User: The target is the SLH domain-containing protein from Beutenbergiaceae, and the binder is a nanobody. Both structures and outcomes here are computed, not measured: each change in binding reflects how a structure prediction model rates that variant's interface. Residues are numbered sequentially along each chain.

Target sequence: MPDGTRQFRPLEPINRDAMAAFLYRLADVEDYVPAAPMPFADVAPGAQFATEIAWVAEVGISTGWVGNDGTVIFRPVTPIARDAIAAFLSRYDALD
Starting nanobody: EVQLVESGGGLVQAGGSLRLSCVASGIDVAIYTLAWYRQPPGNERDWVATILLRATYYADSVKGRFTVSRDNAKNTLYLQMNSLEPEDTATYYCWDRNNKIWGQGTLVTVSS

Modelled complex:
């Protein structure tokens, strides 16, 4: 709908997994096969967007949170905060 | 078969430094999630540091003093320990999260 030159409209909340999928598609990634098992404890191998989540970790866009026991999680079904969006985009732009 | 072999432990004075090594086989250190844990005498095993692709994470008690790194050509994970304190005395273990494999451990003793 709105042309991008006239006004801004609030976007629907996007979960962190969907943001990973968006950046994966935007980067036009081809032939990616995750090199290692999923690093995040809260992302099952068959979960929605698991490949894209693995990709954003591998390229350094998002690395998750670490708990007191050393477990790292991604929080895939959490709405992405505005500052996290800016961080993801900044790291995406830093890719070769 | 996955194997992790730690080395580099020893006796060191408080304030000193040591570098631990964990030589891996059966996995690629460059891309696997690996971690250091330690078990002080008579206590439970505590998390120390994790390396995950391009990121490193540290327990609060070692932040700023310990650095985890790797040498991909040698398939080796390192833990550089600086400003050692007697409370750092423990057996240090390398851990492969995905295969749930522990190394044998290497003892670090920090004297006051």
């Amino acid at each position: 709908m709105p042309d991008g030159t006239r006004q801004f409209r609030p976007l629907e909340p996007i979960n962190r997994d969907a943001m990973a999928a968006f950046l994966y598609r935007l980067a036009d990634v081809e032939d990616y096969v995750p090199a290692a098992p999923m690093p995040f404890a809260d992302v099952a191998p068959g979960a929605q967007f698991a490949t894209e989540i693995a990709w954003v970790a591998e390229v350094g866009i998002s690395t998750g949170w670490v708990g007191n026991d050393g477990t790292v999680i991604f929080r895939p079904v959490t709405p992405i905060a505005r500052d996290a969006i800016a961080a993801f985009l900044s790291r995406y732009d830093a890719l070769d | 078969e996955v194997q992790l072999v730690e080395s580099g432990g020893g006796l060191v004075q408080a304030g000193g430094s040591l570098r631990l090594s964990c030589v891996a086989s059966g996995i690629d250190v460059a891309i696997y999630t690996l971690a250091w844990y330690r078990q002080p005498p008579g206590n439970e095993r505590d998390w120390v540091a994790t390396i995950l692709l391009r990121a490193t994470y540290y327990a609060d008690s070692v932040k700023g003093r310990f650095t985890v790194s790797r040498d991909n050509a040698k398939n080796t994970l390192y833990l550089q320990m600086n400003s050692l304190e007697p409370e750092d005395t423990a057996t240090y273990y390398c851990w492969d999260r995905n295969n749930k494999i522990w190394g044998q451990g290497t003892l670090v003793t920090v004297s006051s």

The first candidate makes one change to the starting design, T33A in CDR1. How does it do?

Advisor: Predicted affinity is essentially unchanged, so the starting design remains the best design so far. Binder Thr33 only grazes target Pro39, and Ala33 makes no lasting contact. Binder Arg97 gains a side-chain hydrogen bond to the backbone of Pro39. Losing so light a contact probably costs little.

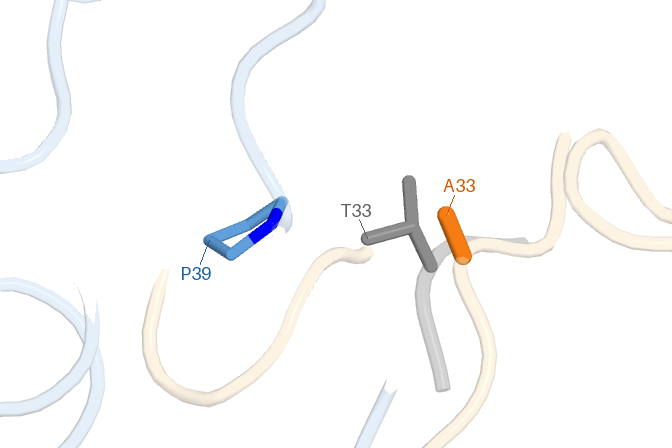
T33A in close-up, with the old side chain gray, the new one orange and target Pro39 blue. Only one of the repeated predictions is pictured each time, with dashes for its possible hydrogen bonds; only those that persist from model to model count as bonds in the text.

User: Next door in CDR1, what does Y32R do to the starting design?

Advisor: It is a poorer predicted binder, and Tyr32 stays. Binder Tyr32 rests against target Ala36 and Pro37, whereas the model cannot place Arg32 with confidence. A likely reason is that a charged, flexible side chain suits this nonpolar patch less well than an aromatic ring.

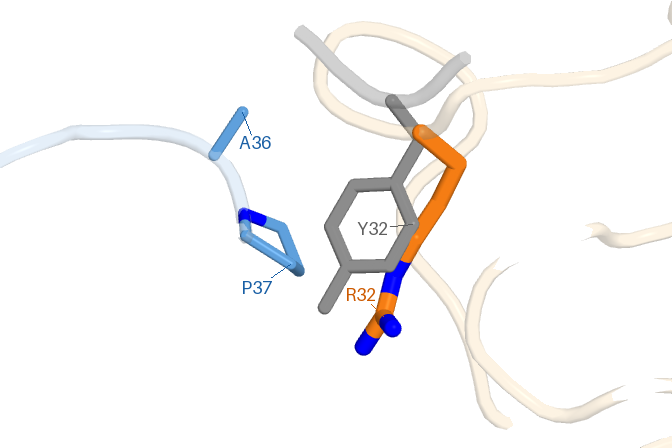
Y32R beside target Ala36 and Pro37.

User: Moving to CDR2, how does T50A fare in the starting design?

Advisor: It is predicted to weaken binding by a large margin, so it is dropped. Binder Thr50 lightly touches target Gly70 and Val72, and the modelled position of Ala50 is uncertain. Alanine lacks threonine's hydroxyl, which may matter here, but such slight contacts don't explain so large a loss.

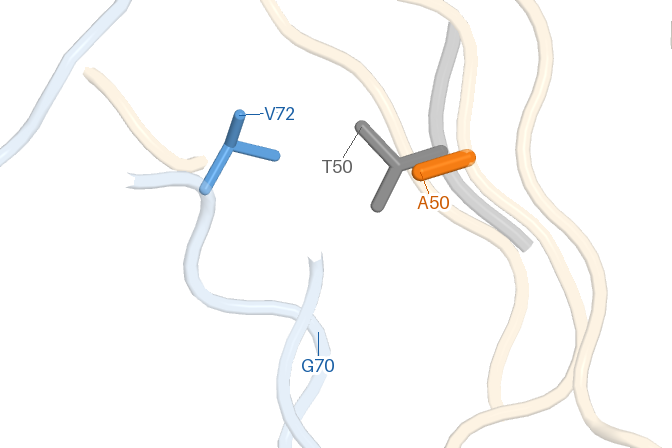
T50A beside target Gly70 and Val72.

User: Now CDR3. What happens when the starting design takes R97Y?

Advisor: The predicted effect is positive, and this candidate becomes the best design so far. Binder Arg97 makes a side-chain hydrogen bond to the backbone of target Met38. Tyr97 gives that up for light contacts with target Met38, Pro39, Phe40, Ala41 and Thr71. Binder Thr50 also gains a side-chain hydrogen bond to the backbone of target Gly70. An uncharged aromatic side chain probably suits this mostly nonpolar stretch better than a charged one.

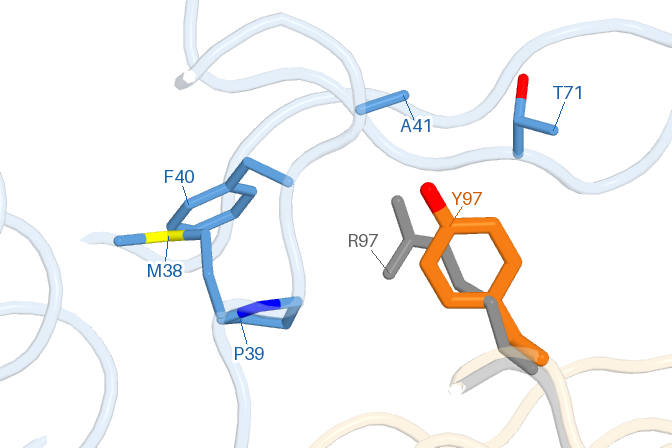
R97Y beside target Met38, Pro39, Phe40, Ala41 and Thr71.

User: With Tyr97 in place, what does I31Y in CDR1 do?

Advisor: It makes no real difference to predicted binding, and Ile31 is kept. Binder Ile31 sits against target Ala35 and Ala36, while Tyr31 holds only Ala35. The larger aromatic side chain seems to be tolerated without adding anything.

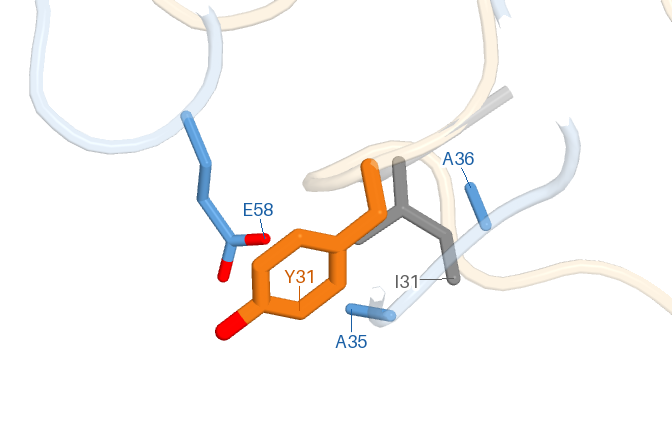
I31Y beside target Ala35, Ala36 and Glu58.

User: Would L52Y, in CDR2, change the best design so far?

Advisor: Predicted affinity stays level, so Leu52 remains. Binder Leu52 touches target Pro39 and Val72; Tyr52 keeps Pro39 but swaps Val72 for Ala57. Elsewhere, binder Thr50 loses its hydrogen bond to Gly70 and binder Leu53 its contact with Ala57. The new contact may roughly offset those losses.

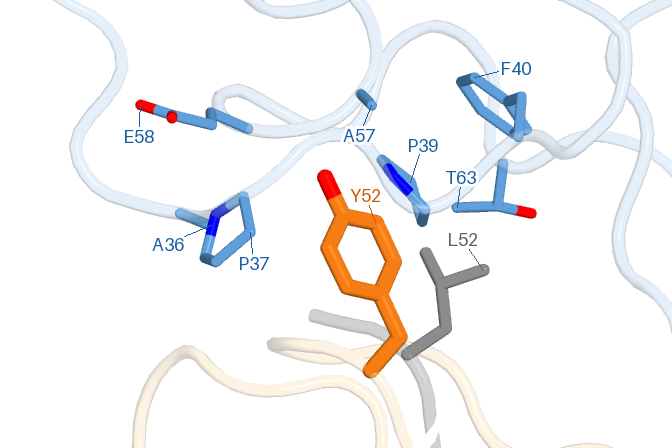
L52Y beside target Ala36, Pro37, Pro39, Phe40, Ala57, Glu58 and Thr63.

User: What about a paired change in CDR1, I31V/Y32R?

Advisor: The pair is predicted to bind worse than the best design so far, which stands. Binder Val31 keeps both of Ile31's contacts, target Ala35 and Ala36. Binder Tyr32 rests on target Pro37, which Arg32 only brushes. Y32R alone also weakened predicted binding in the starting design, so it is the likelier culprit, though this candidate doesn't separate the two.

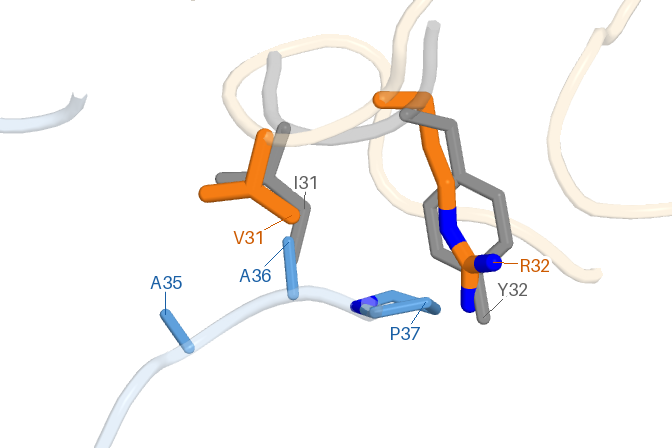
I31V/Y32R beside target Ala35, Ala36 and Pro37.

User: And a CDR2 pair, L53I/Y57M?

Advisor: Predicted affinity is lower, and neither change is carried forward. Binder Leu53 touches target Ala57 and Glu58; Ile53 keeps only Glu58. Binder Tyr57's side chain hydrogen-bonds to target Thr63, both backbone and side chain, and lies against Val66 and Val72. Met57 still covers those three residues but loses the hydrogen bonds, as expected of a side chain without a hydroxyl. Binder Thr50 loses its bond to Gly70 too. The pair alone can't say which change is responsible.

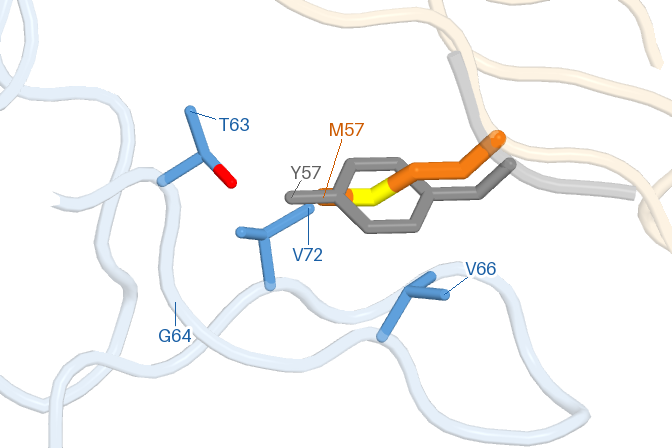
Y57M, from the L53I/Y57M candidate, beside target Thr63, Gly64, Val66 and Val72.

User: Then what does L53I do by itself, with Tyr57 left alone?

Advisor: It is a better predicted binder and becomes the best design so far. Binder Ile53 again keeps target Glu58 and gives up Ala57. Around it, binder Arg54 gains contact with target Gly60, and Tyr57's side chain gains a hydrogen bond to the backbone of Gly64. The benefit may come through these neighbours, since Ile53 itself touches less. The result also points to Y57M as the harmful half of the previous pair.

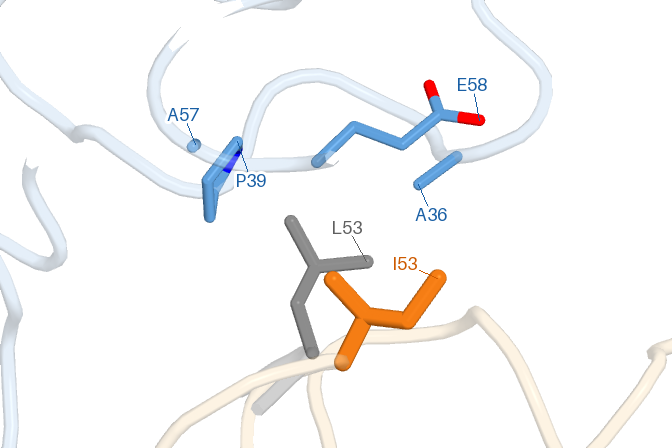
L53I beside target Ala36, Pro39, Ala57 and Glu58.

User: Back at position 32 in CDR1, how does Y32V compare with the best design so far?

Advisor: It is a much poorer predicted binder, so Tyr32 stays. Both binder Tyr32 and its replacement Val32 lie against target Pro37, so the listed contact doesn't explain the drop. Valine is smaller and has no aromatic ring, which may be what counts.

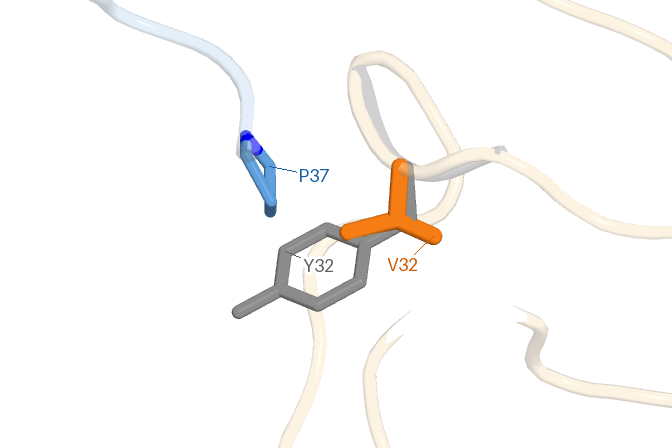
Y32V beside target Pro37.

User: Does Y32P behave any differently there?

Advisor: No; it too is predicted to weaken binding greatly, and it is rejected. Binder Pro32 has no lasting contact with the target. Losses also appear further away: the side-chain hydrogen bonds from binder Thr50 to Gly70 and from Asn98 to the backbone of target Met38, and Tyr97's contact with Ala41. Proline's rigid ring may disturb the loop as well as removing the tyrosine.

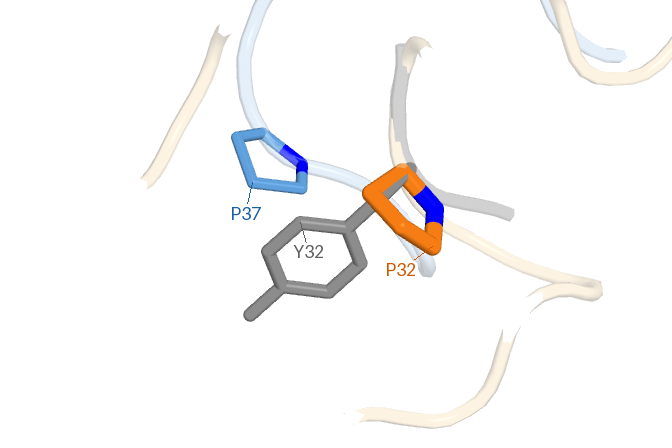
Y32P beside target Pro37.

User: In CDR3, what would Y97D do?

Advisor: The predicted effect is negative, and Tyr97 is retained. Binder Tyr97 sits against target Ala41, but Asp97 has no steady contact. Binder Thr50 loses its bond to Gly70, and Tyr57 its contact with Val72. A short, charged side chain is probably a poor match for this nonpolar patch.

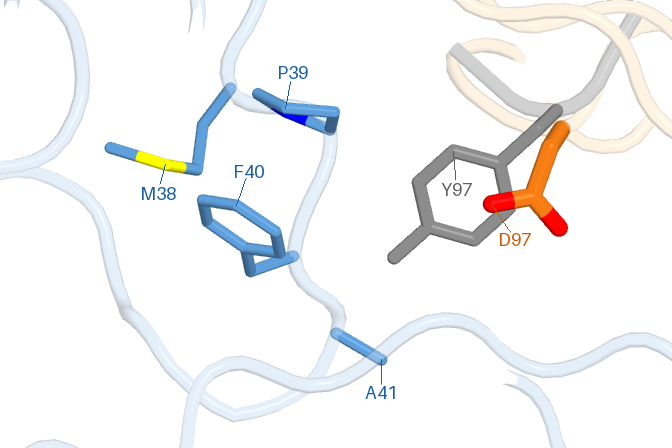
Y97D beside target Met38, Pro39, Phe40 and Ala41.

User: Consider a pair spanning CDR1 and CDR2: I31L/R54Y. What is its outcome?

Advisor: Together they are predicted to strengthen binding, and both enter the best design so far. Binder Ile31 touches target Ala36 in the preceding model; Leu31 reaches Ala35 as well. Binder Tyr54 keeps everything Arg54 had: a side-chain hydrogen bond to the backbone of target Glu58, and contact with Val59 and Gly60. Binder Ile53 loses its contact with Glu58. Leucine's extra contact may help, but the gain can't be assigned to either change.

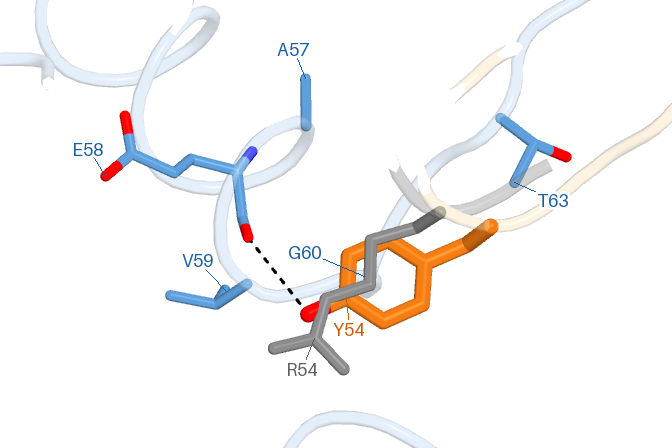
R54Y, from the I31L/R54Y candidate, beside target Ala57, Glu58, Val59, Gly60 and Thr63.

User: Starting from that design, what does Y54L do?

Advisor: It is predicted to bind worse, so Tyr54 stays. Binder Leu54 still touches target Val59 but loses Gly60 and the hydrogen bond to Glu58's backbone. Leucine's nonpolar side chain can't form that bond, a plausible reason for the loss.

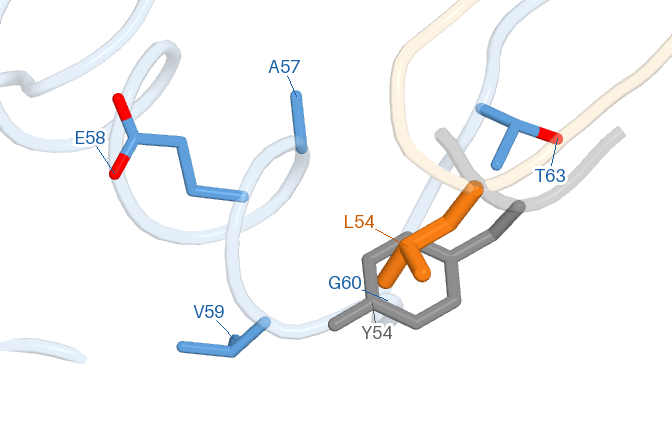
Y54L beside target Ala57, Glu58, Val59, Gly60 and Thr63.

User: And Y97A in CDR3?

Advisor: Predicted affinity falls, and Tyr97 is kept again. Binder Tyr97's contact with target Ala41 disappears, and Ala97 puts nothing steady in its place. It is probably too small to fill the space.

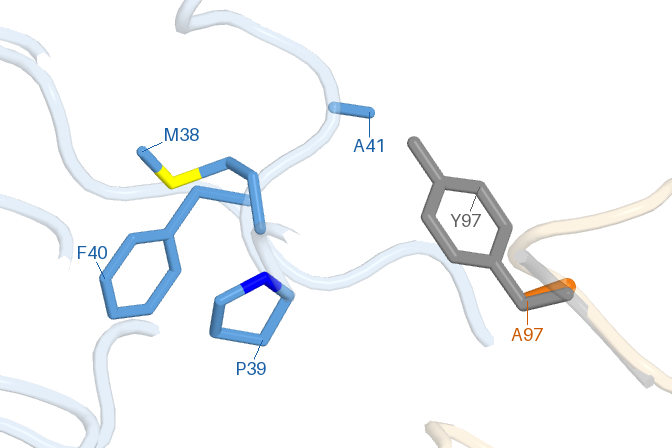
Y97A beside target Met38, Pro39, Phe40 and Ala41.

User: How does the best design so far respond to L31S in CDR1?

Advisor: It becomes a far poorer predicted binder, so Leu31 remains. Binder Leu31 lies against target Ala35 and Ala36, which Ser31 only skims. Binder Tyr32 gains Ala36, and Ile53 and Tyr54 gain Glu58, but Tyr54 loses its hydrogen bond to Glu58's backbone. Serine is small and polar, likely a weak partner for two alanines.

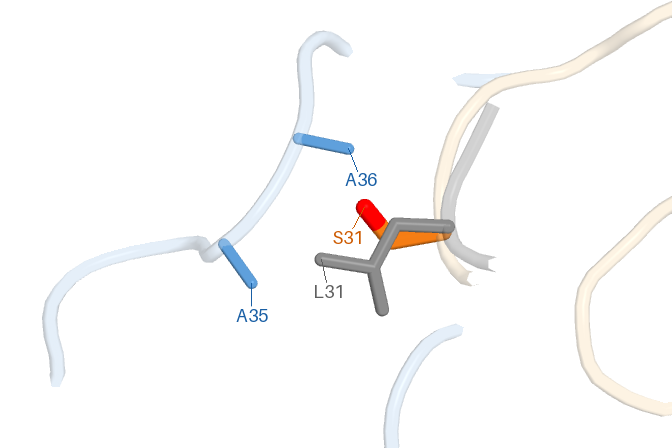
L31S beside target Ala35 and Ala36.

User: What about the CDR3 pair Y97H/N98Y?

Advisor: This candidate is a poorer predicted binder, and neither change is kept. Binder His97 retains Tyr97's contact with target Ala41. Tyr98 retains Asn98's contact with Pro37 but loses its side-chain hydrogen bond to Met38's backbone. That lost bond may contribute, though the two changes aren't separated.

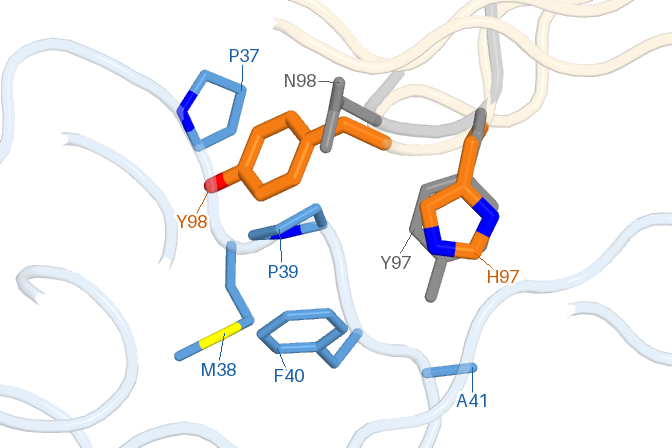
Y97H/N98Y beside target Pro37, Met38, Pro39, Phe40 and Ala41.

User: Which design is the overall best, and what does this target want from a binder?

Advisor: The best is the design carrying R97Y, L53I and I31L/R54Y, predicted to bind much better than the starting nanobody.

Final nanobody: EVQLVESGGGLVQAGGSLRLSCVASGIDVALYTLAWYRQPPGNERDWVATILIYATYYADSVKGRFTVSRDNAKNTLYLQMNSLEPEDTATYYCWDYNNKIWGQGTLVTVSS

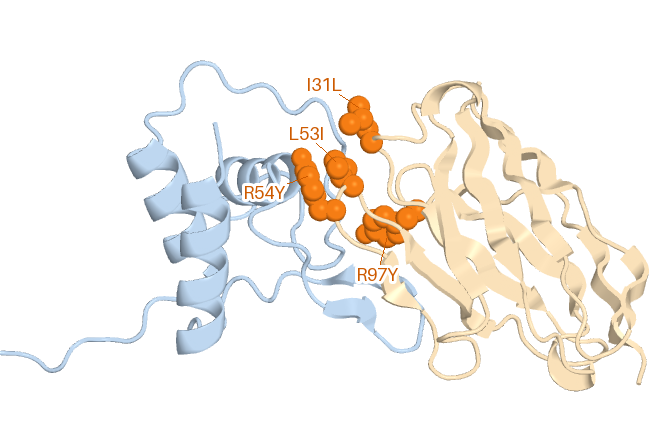
The whole final complex, with the target pale blue, the binder pale orange and the side chains that differ from the start as orange spheres.

The predictions favor nonpolar and aromatic side chains against the target's Ala35 to Ala41 loop, plus side chains that hydrogen-bond to exposed backbone nearby. At binder position 31, a greasy side chain such as leucine or isoleucine fits; avoid serine. Position 32 wants tyrosine: arginine, valine and proline all do worse. At 97, tyrosine beats arginine, aspartate and alanine.

In CDR2, keep Thr50, whose side chain bonds to Gly70's backbone in the final model. Isoleucine is favored over leucine at 53. Tyrosine at 54 does better than leucine, though its advantage over arginine is untested alone. Tyr57, bonded to Thr63 and Gly64, also looks worth keeping, as does Asn98 for its bond to Met38; the evidence for both comes from paired changes. Positions 33 and 52 look more forgiving, at least to the single changes tried. Framework Tyr37 and Trp47 also touch the target, around Val66, Asp69 and Gly70, but no candidate tests them.